Side-chain swaps in a minibinder against a Vibrio cholerae terminase small subunit

The target was the P27 family phage terminase small subunit from Vibrio cholerae: MAKITAISSLENAPKTMEKHQIITGFYKELLQACEHIKTVTESDRIAAMMIAEQYFIYRHAFLSLFDQETGQPMVTYERIGDNGEPIIKPNPAIKVVDDTNKRIMAGLEQMGLTPKARKQVEKLEAEKESALLKFLKGD

The starting design was an 83-residue minibinder: QPFIRIFLKLLAGLLQDYRRIFPKRDGDEETRREVREFLKSRLKAFIKNGGFSEEDIEELKREAKSNGDSPEAKEVKELLSLL

The two are predicted to dock like this:
């Protein structure tokens, strides 16, 4: 039997799962991280909010992967078919988790917040500084 | 450093959410093993999608150690140990 009703009880894990607290908290952390590497623009604020909304969806869907009574993974669930027989279907939350994870990481990369993006910035700054030194010593 | 904290918070969210919803992990041994393998699989997918190298993962482990013994740091260390 599907455990959809157990998923709705997640709203009673209240202090860490409230939508606005999760979104606002992660949004603020993203902007603080950006301030360490660049001047924050309005585009950065828009991107950070979009990532924070994906983060909430990610966490909500992740919790939907587990039976609320036992904590067992629910990669499939059962429902009654048209003939009264059980039908096994994949948990649709699996795709949501994977899709939001990809969107979050892509967004972090675009904002320069992944290790890969940070290494690229450091490389470019080193090349820029080397070019400036070369110019100053030119001639 | 700020970037490492962002990633630690993302990784910690997986384990923190599970532990807060399912504070008892007293099911049979097979159930606990299945849950740990499932979390490991999701963590590996998360790291793969972020393009983390083995060096990046070792840097995350070092950062988690340097954050002391807070409940968050302990959970992040446990999560990273699944790799």
């Amino acid at each position: 039997m599907a455990k959809i009703t157990a998923i709705s009880s997640l709203e009673n894990a209240p202090k860490t799962m409230e939508k606005h607290q999760i979104i606002t908290g992660f949004y603020k952390e993203l902007l603080q991280a950006c301030e360490h590497i660049k001047t924050v623009t309005e585009s950065d604020r828009i991107a950070a909010m979009m990532i924070a909304e994906q983060y909430f969806i990610y966490r909500h869907a992740f919790l939907s992967l587990f039976d609320q009574e036992t904590g067992q993974p629910m990669v499939t669930y059962e429902r009654i078919g048209d003939n009264g027989e059980p039908i096994i279907k994949p948990n649709p939350a699996i795709k949501v988790v994977d899709d939001t994870n990809k969107r979050i990481m892509a967004g972090l990369e675009q904002m320069g917040l992944t290790p890969k993006a940070r290494k690229q910035v450091e490389k470019l700054e080193a090349e820029k500084e080397s070019a400036l030194l070369k110019f100053l010593k030119g001639d | 450093q700020p970037f490492i904290r962002i990633f630690l918070k993302l990784l910690a969210g997986l384990l923190q959410d599970y532990r807060r919803i399912f504070p008892k992990r007293d099911g049979d041994e097979e159930t606990r093993r299945e849950v740990r393998e499932f979390l490991k699989s999701r963590l590996k997918a998360f790291i793969k999608n972020g393009g983390f190298s083995e060096e990046d993962i070792e840097e995350l482990k070092r950062e988690a150690k340097s954050n002391g013994d807070s409940p968050e740091a302990k959970e992040v260390k446990e999560l990273l140990s699944l790799l």

Every structure and binding effect described here was predicted by computer, not measured.

1. For K to H at position 9, in the binder's first helix, predicted binding was steady. K9 had formed a salt bridge with target E29. Histidine gave that up and, in a shifted pose, lay against target A13, G25, F26 and Y55, with a backbone hydrogen bond to Y55. The new contacts may have offset the lost charge pair. The starting design remained the incumbent.

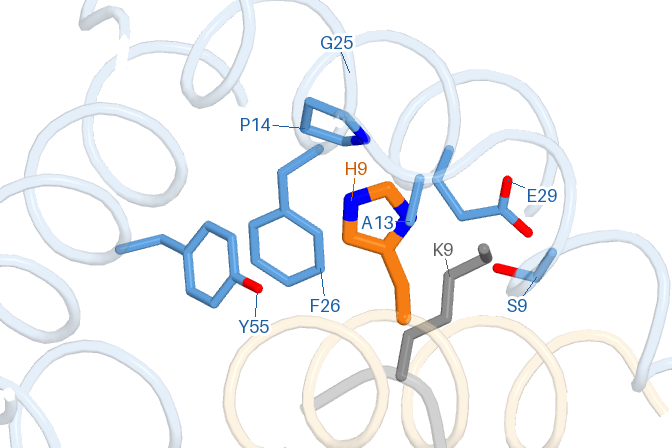
The K9H swap near target F26, E29 and Y55, with the old side chain in gray, the new one in orange and target residues in blue. Throughout, dashed lines are the polar contacts of just the one model drawn; only those that persist from model to model count as bonds in the text.

2. With L to A at position 14, the complex was predicted to be about as stable as before. Alanine still met target Y58 and F62, as leucine had, suggesting that the helix ran close enough to these rings for a small side chain to serve. The swap was not kept.

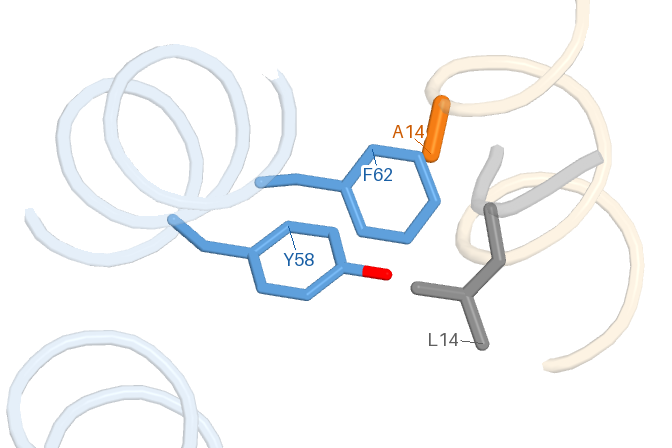
L14A beside target Y58 and F62.

3. The swap of F to L at position 22, in the loop after the first helix, was likely a wash. F22 had rested on the target loop at F66, D67, Q68 and G71. Leucine found no stable contact, and binder Y18 lost its hydrogen bond to the backbone of target G71. Binder I21 moved onto target F66, perhaps compensating. The incumbent stood.

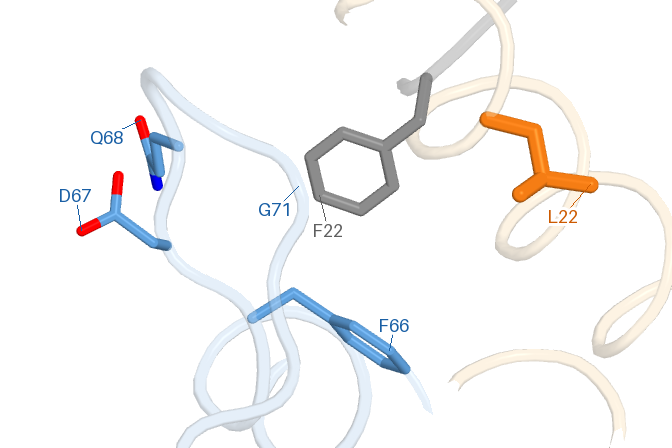
F22L with target F66, D67, Q68 and G71.

4. Together, E to R at position 34 and A to E at position 45, both in the second helix, were predicted to preserve affinity. E34 had only grazed target P73, whereas arginine packed against it and hydrogen-bonded to target Q72. A45 had brushed target N101, and glutamate made no lasting contact. Neither swap was carried forward.

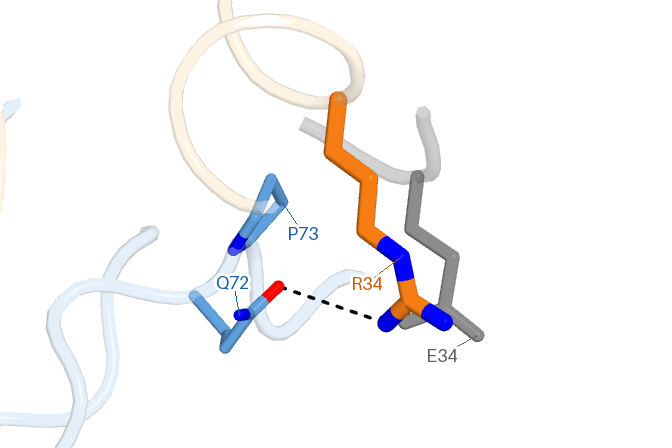
E34R beside target Q72 and P73.

5. With Y in place of F at position 7, in the first helix, predicted affinity held. The phenylalanine had no settled partner. Tyrosine reached target L108, T114 and P115 and hydrogen-bonded to the backbone of L113, while binder F22 slipped off target F66. The added contacts brought no net benefit, and F7 stayed.

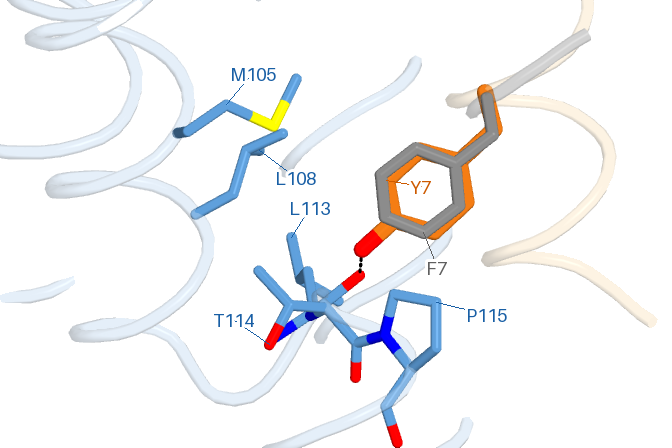
F7Y among target L108, L113, T114 and P115.

6. After F to M at position 7, the binder was predicted to hold the target about as tightly as the incumbent did. The flexible methionine only skimmed target M105, so one loosely engaged hydrophobic residue had replaced another. It was not retained.

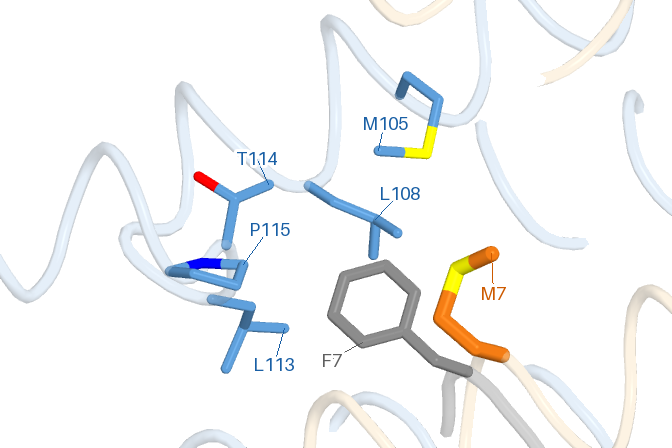
F7M near target M105, L108 and L113.

7. For L to Q at position 14 combined with E to H at position 34, computed binding was essentially unchanged. Glutamine kept leucine's packing on target Y58 and F62 and added a hydrogen bond to Y58. Histidine, like arginine earlier, bonded to target Q72 and lay on P73. These bonds may only have repaid the cost of taking polar groups out of water. The incumbent was unchanged.

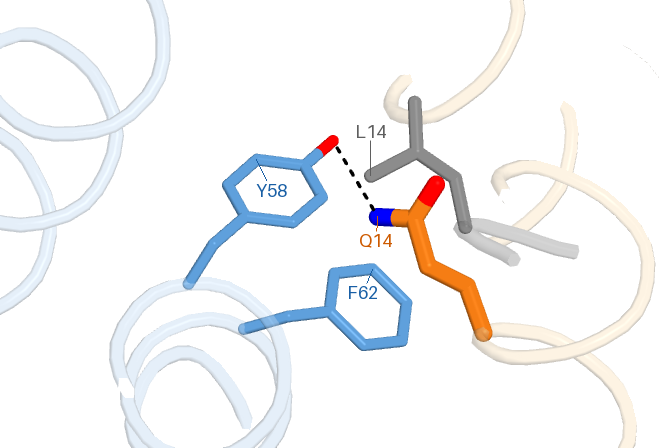
L14Q against target Y58 and F62.

8. Given F to T at position 7, the modelled complex was about as stable as before. Neither the large ring nor the small polar threonine engaged the target consistently, which suggested that this position contributed little in the starting design. The variant was set aside.

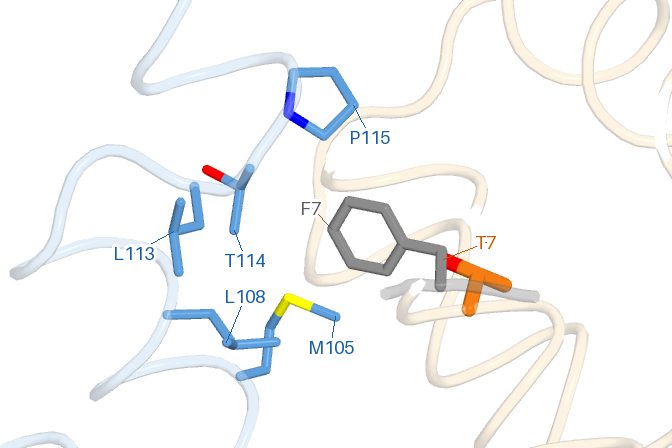
F7T near target M105, L108 and L113.

9. Pairing F to L at position 7 with F to V at position 22 likely made no real difference. Position 7 again had no firm partner. Valine, like leucine before it, lost the contacts of F22 with the target loop, and the bond from binder Y18 to target G71 went too. The starting design appeared to tolerate these losses, and it remained the incumbent.

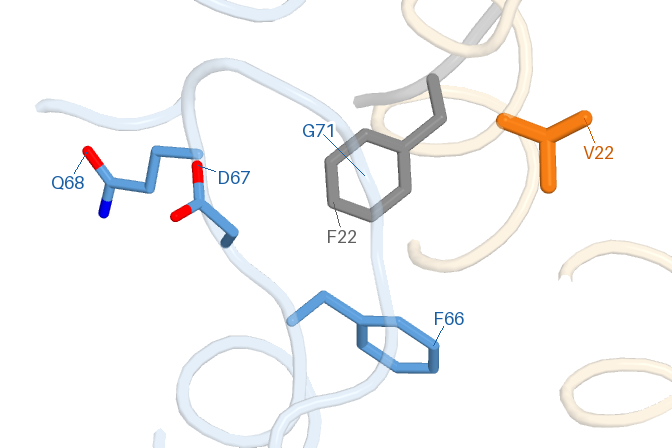
F22V with target F66, D67, Q68 and G71.

10. The combination of K to E at position 9 and F to N at position 22 was predicted to reduce affinity. The variant could not be placed on the target with confidence, so its contacts were unknown. Glutamate might have repelled target E29, the lysine's former partner, and asparagine might have been too polar to lie on target F66, but neither swap was tested alone. Both were dropped.

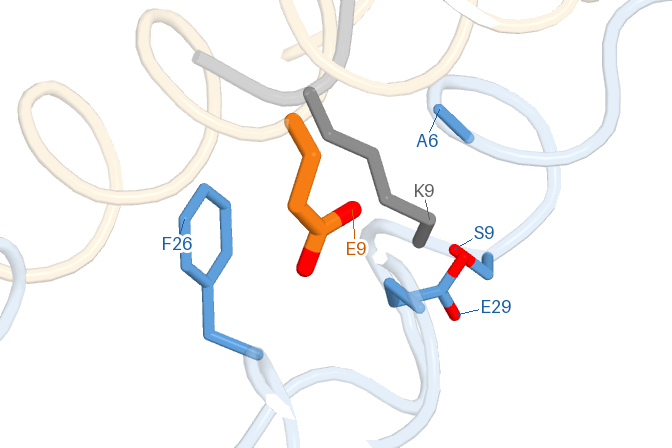
K9E near target F26 and E29.

11. Following L to I at position 10, in the first helix, predicted affinity stayed level. Isoleucine kept leucine's contacts with target F26 and Y55 but no longer reached I104. This hydrophobic patch seemed to accept either shape, and L10 was retained.

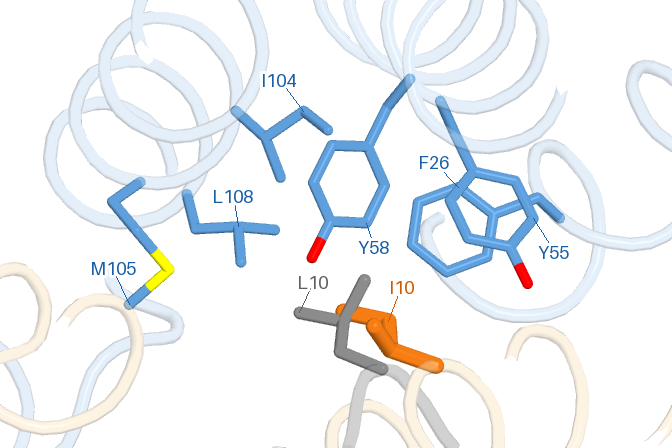
L10I among target F26, Y55 and I104.

12. After F to I at position 46, in the second helix, the binder was predicted to grip the target more tightly than the incumbent did. Phenylalanine had touched target N101 and M105, while isoleucine touched only M105, and binder L10 moved from target F26 to Y58. The contacts alone did not explain the gain, though a smaller side chain may have let the helices seat more closely. This variant became the incumbent.

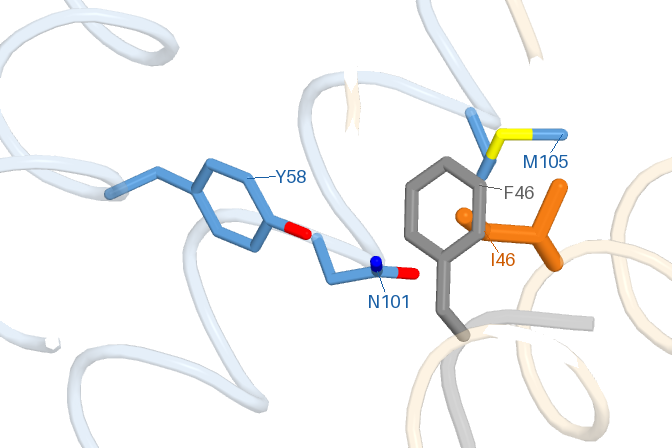
F46I with target Y58, N101 and M105.

13. For V to M at position 35, also in the second helix, predicted binding was much higher. In the incumbent, valine touched target F66; the longer methionine reached F62 as well. A pliable, sulfur-containing side chain suits aromatic rings and probably filled space that valine had left open. Elsewhere, binder F3 gained target M105, T114 and P115, as binder F7 withdrew from M105 and T114. The new incumbent carried both I46 and M35.

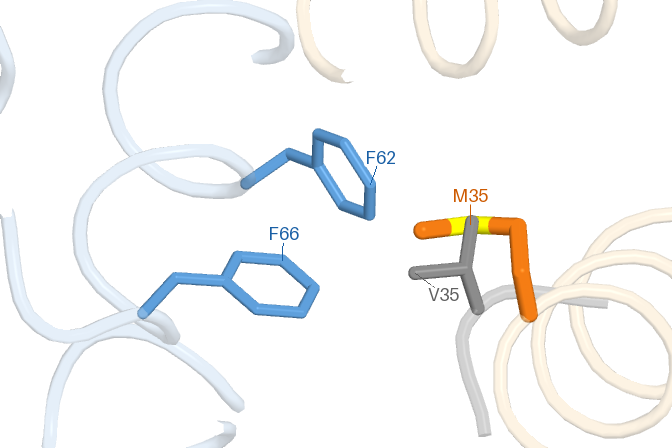
V35M beside target F62 and F66.

14. With F to G at position 52, in the loop after the second helix, and E to K at position 59, in the third helix, the complex was predicted to be far less stable. F52 had covered target M105 and P115, whereas glycine scarcely reached P115. E59 had formed a salt bridge with target R118, which lysine, being positive itself, could not replace. Binder N49 also lost its hydrogen bond to target N101. Either swap could have driven the decline, and neither was kept.

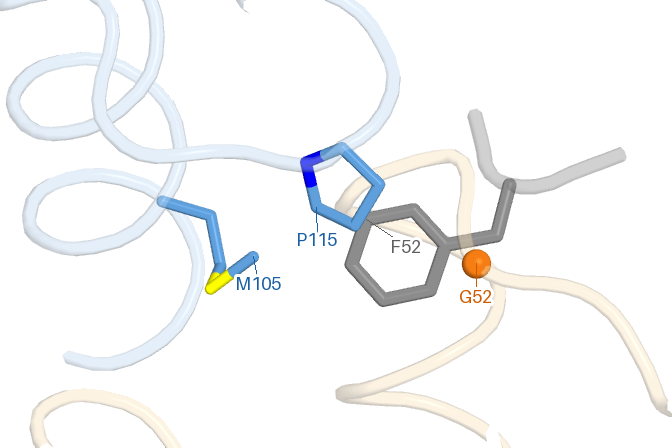
F52G near target M105 and P115.

15. The swap of N to E at position 49, late in the second helix, was likely a setback. Asparagine had hydrogen-bonded to target N101 and packed against K102 and M105. Glutamate kept only M105 and formed no salt bridge with K102. The site appeared to prefer a short neutral amide, which can both donate and accept hydrogen bonds. N49 stayed.

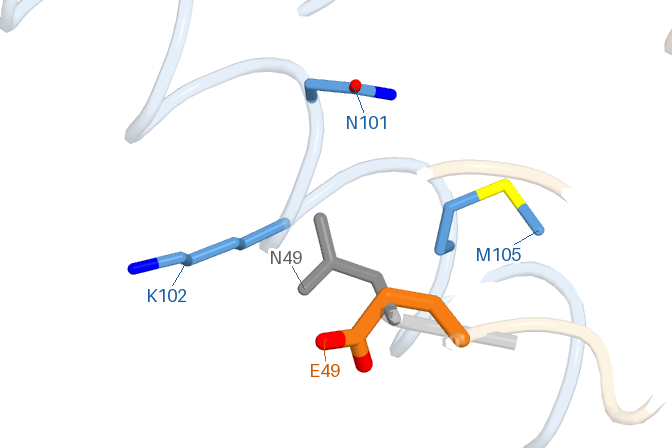
N49E with target N101, K102 and M105.

16. Changing F to Y at position 3, at the start of the first helix, was predicted to weaken affinity relative to the incumbent. F3 had nestled among target M105, L113, T114 and P115, but tyrosine touched only L113. The links from binder N49 to target N101 and from binder E59 to target R118 also broke. The added hydroxyl probably fitted poorly in this largely nonpolar niche, and the variant was discarded.

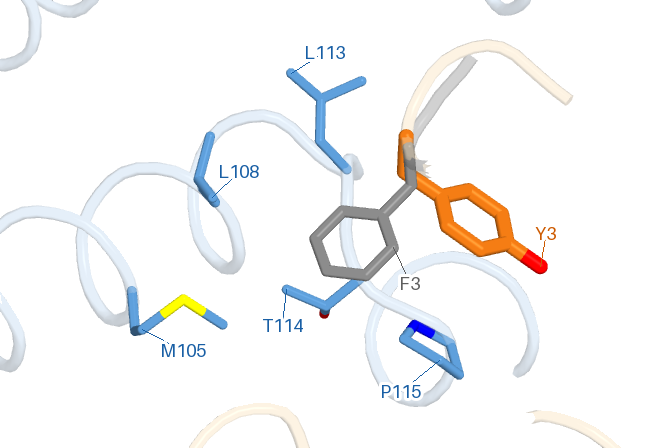
F3Y among target M105, L113, T114 and P115.

17. As a result of F to I at position 22, predicted affinity fell sharply. Isoleucine lost the ring's contacts with target F66, Q68 and G71, and the pose shifted. Binder Y18 lost its bond to target G71, and binder M35 left target F62 and F66. Leucine and valine had been tolerated here in the starting design, so the ring may have mattered more once M35 had to be held in place. The incumbent stood.

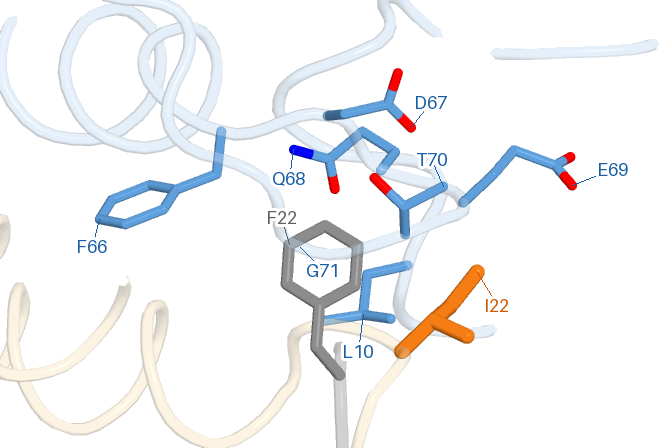
F22I with target F66, Q68 and G71.

18. After E to L at position 34, the modelled binder held the target far more loosely than the incumbent did. Glutamate had made only glancing contact with target P73, and leucine made no consistent contact. Farther away, binder F3 and F52 left target M105, and binder N49 lost its bond to target N101. The local contacts did not account for so large an effect, although the tolerance of arginine and histidine earlier suggested a preference for polar residues. E34 was kept.

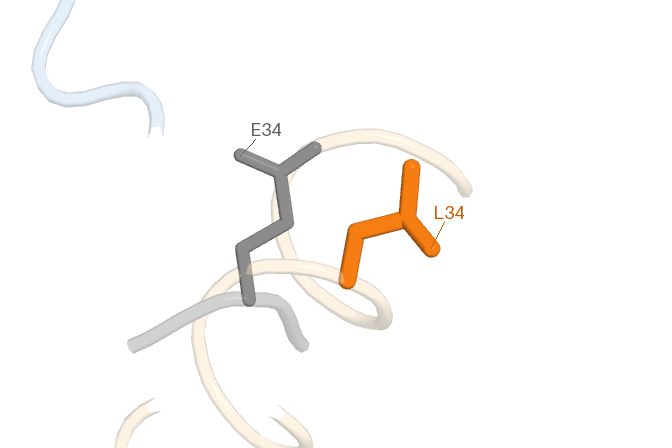
E34L, with the old binder laid onto the new pose and no target residue close enough to be drawn.

19. For F to V at position 38 together with R to Q at position 42, both in the second helix, predicted binding was higher. F38 had lain on target F62 and L65, while valine met F62, F66 and P73. R42 had packed against target V97 and formed a salt bridge with D98; glutamine instead lay on target Y58 and F62 and hydrogen-bonded to Y58. The shorter side chains may have fitted the aromatic surface more snugly, though their separate contributions were unknown. Both were kept.

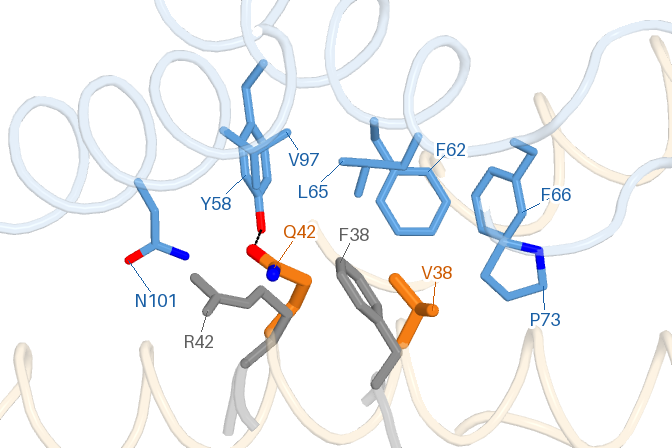
F38V and R42Q with target Y58, F62, L65, F66, P73 and V97.

The best design overall carried V35M, F38V, R42Q and F46I, all in the second helix. It had a confidently modelled interface and was predicted to bind far better than the starting design.

Its sequence was: QPFIRIFLKLLAGLLQDYRRIFPKRDGDEETRREMREVLKSQLKAIIKNGGFSEEDIEELKREAKSNGDSPEAKEVKELLSLL

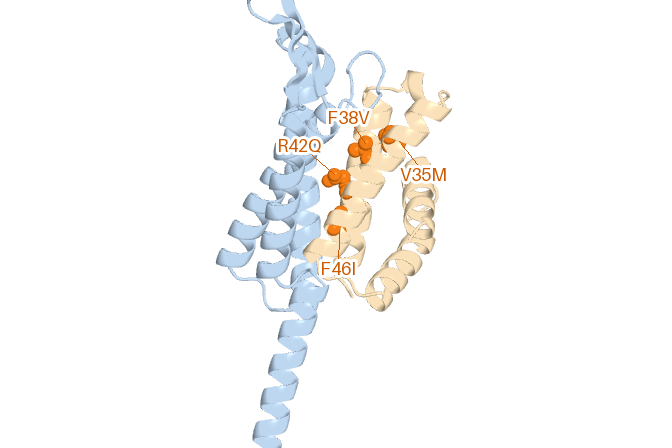
The final complex, with the target in pale blue, the binder in pale orange and side chains that differ from the start as orange spheres.

Taken together, the predictions favored close packing of the second helix against target Y58, F62, F66 and M105, with a long, flexible hydrophobic residue at binder position 35, a compact one at 46, and valine at 38 paired with glutamine at 42. Around this core they favored phenylalanine at 3 against target L113 to P115, phenylalanine at 22 on the target loop from F66 to G71, and asparagine at 49 for target N101. Binder I6 and L10 supplied aliphatic packing around target F26, while K9, D17 and D56 paired with target E29, R59 and K119, though the K9 pair had proved dispensable in the starting design. In that design, positions 7 and 14 had accepted varied side chains, and extra hydrogen bonds there earned nothing.

The swaps to avoid, according to the predictions, were tyrosine at 3, glutamate at 49, and isoleucine at 22 or leucine at 34 in a binder carrying M35 and I46. Glutamate at 9 with asparagine at 22, and glycine at 52 with lysine at 59, were disfavored as pairs.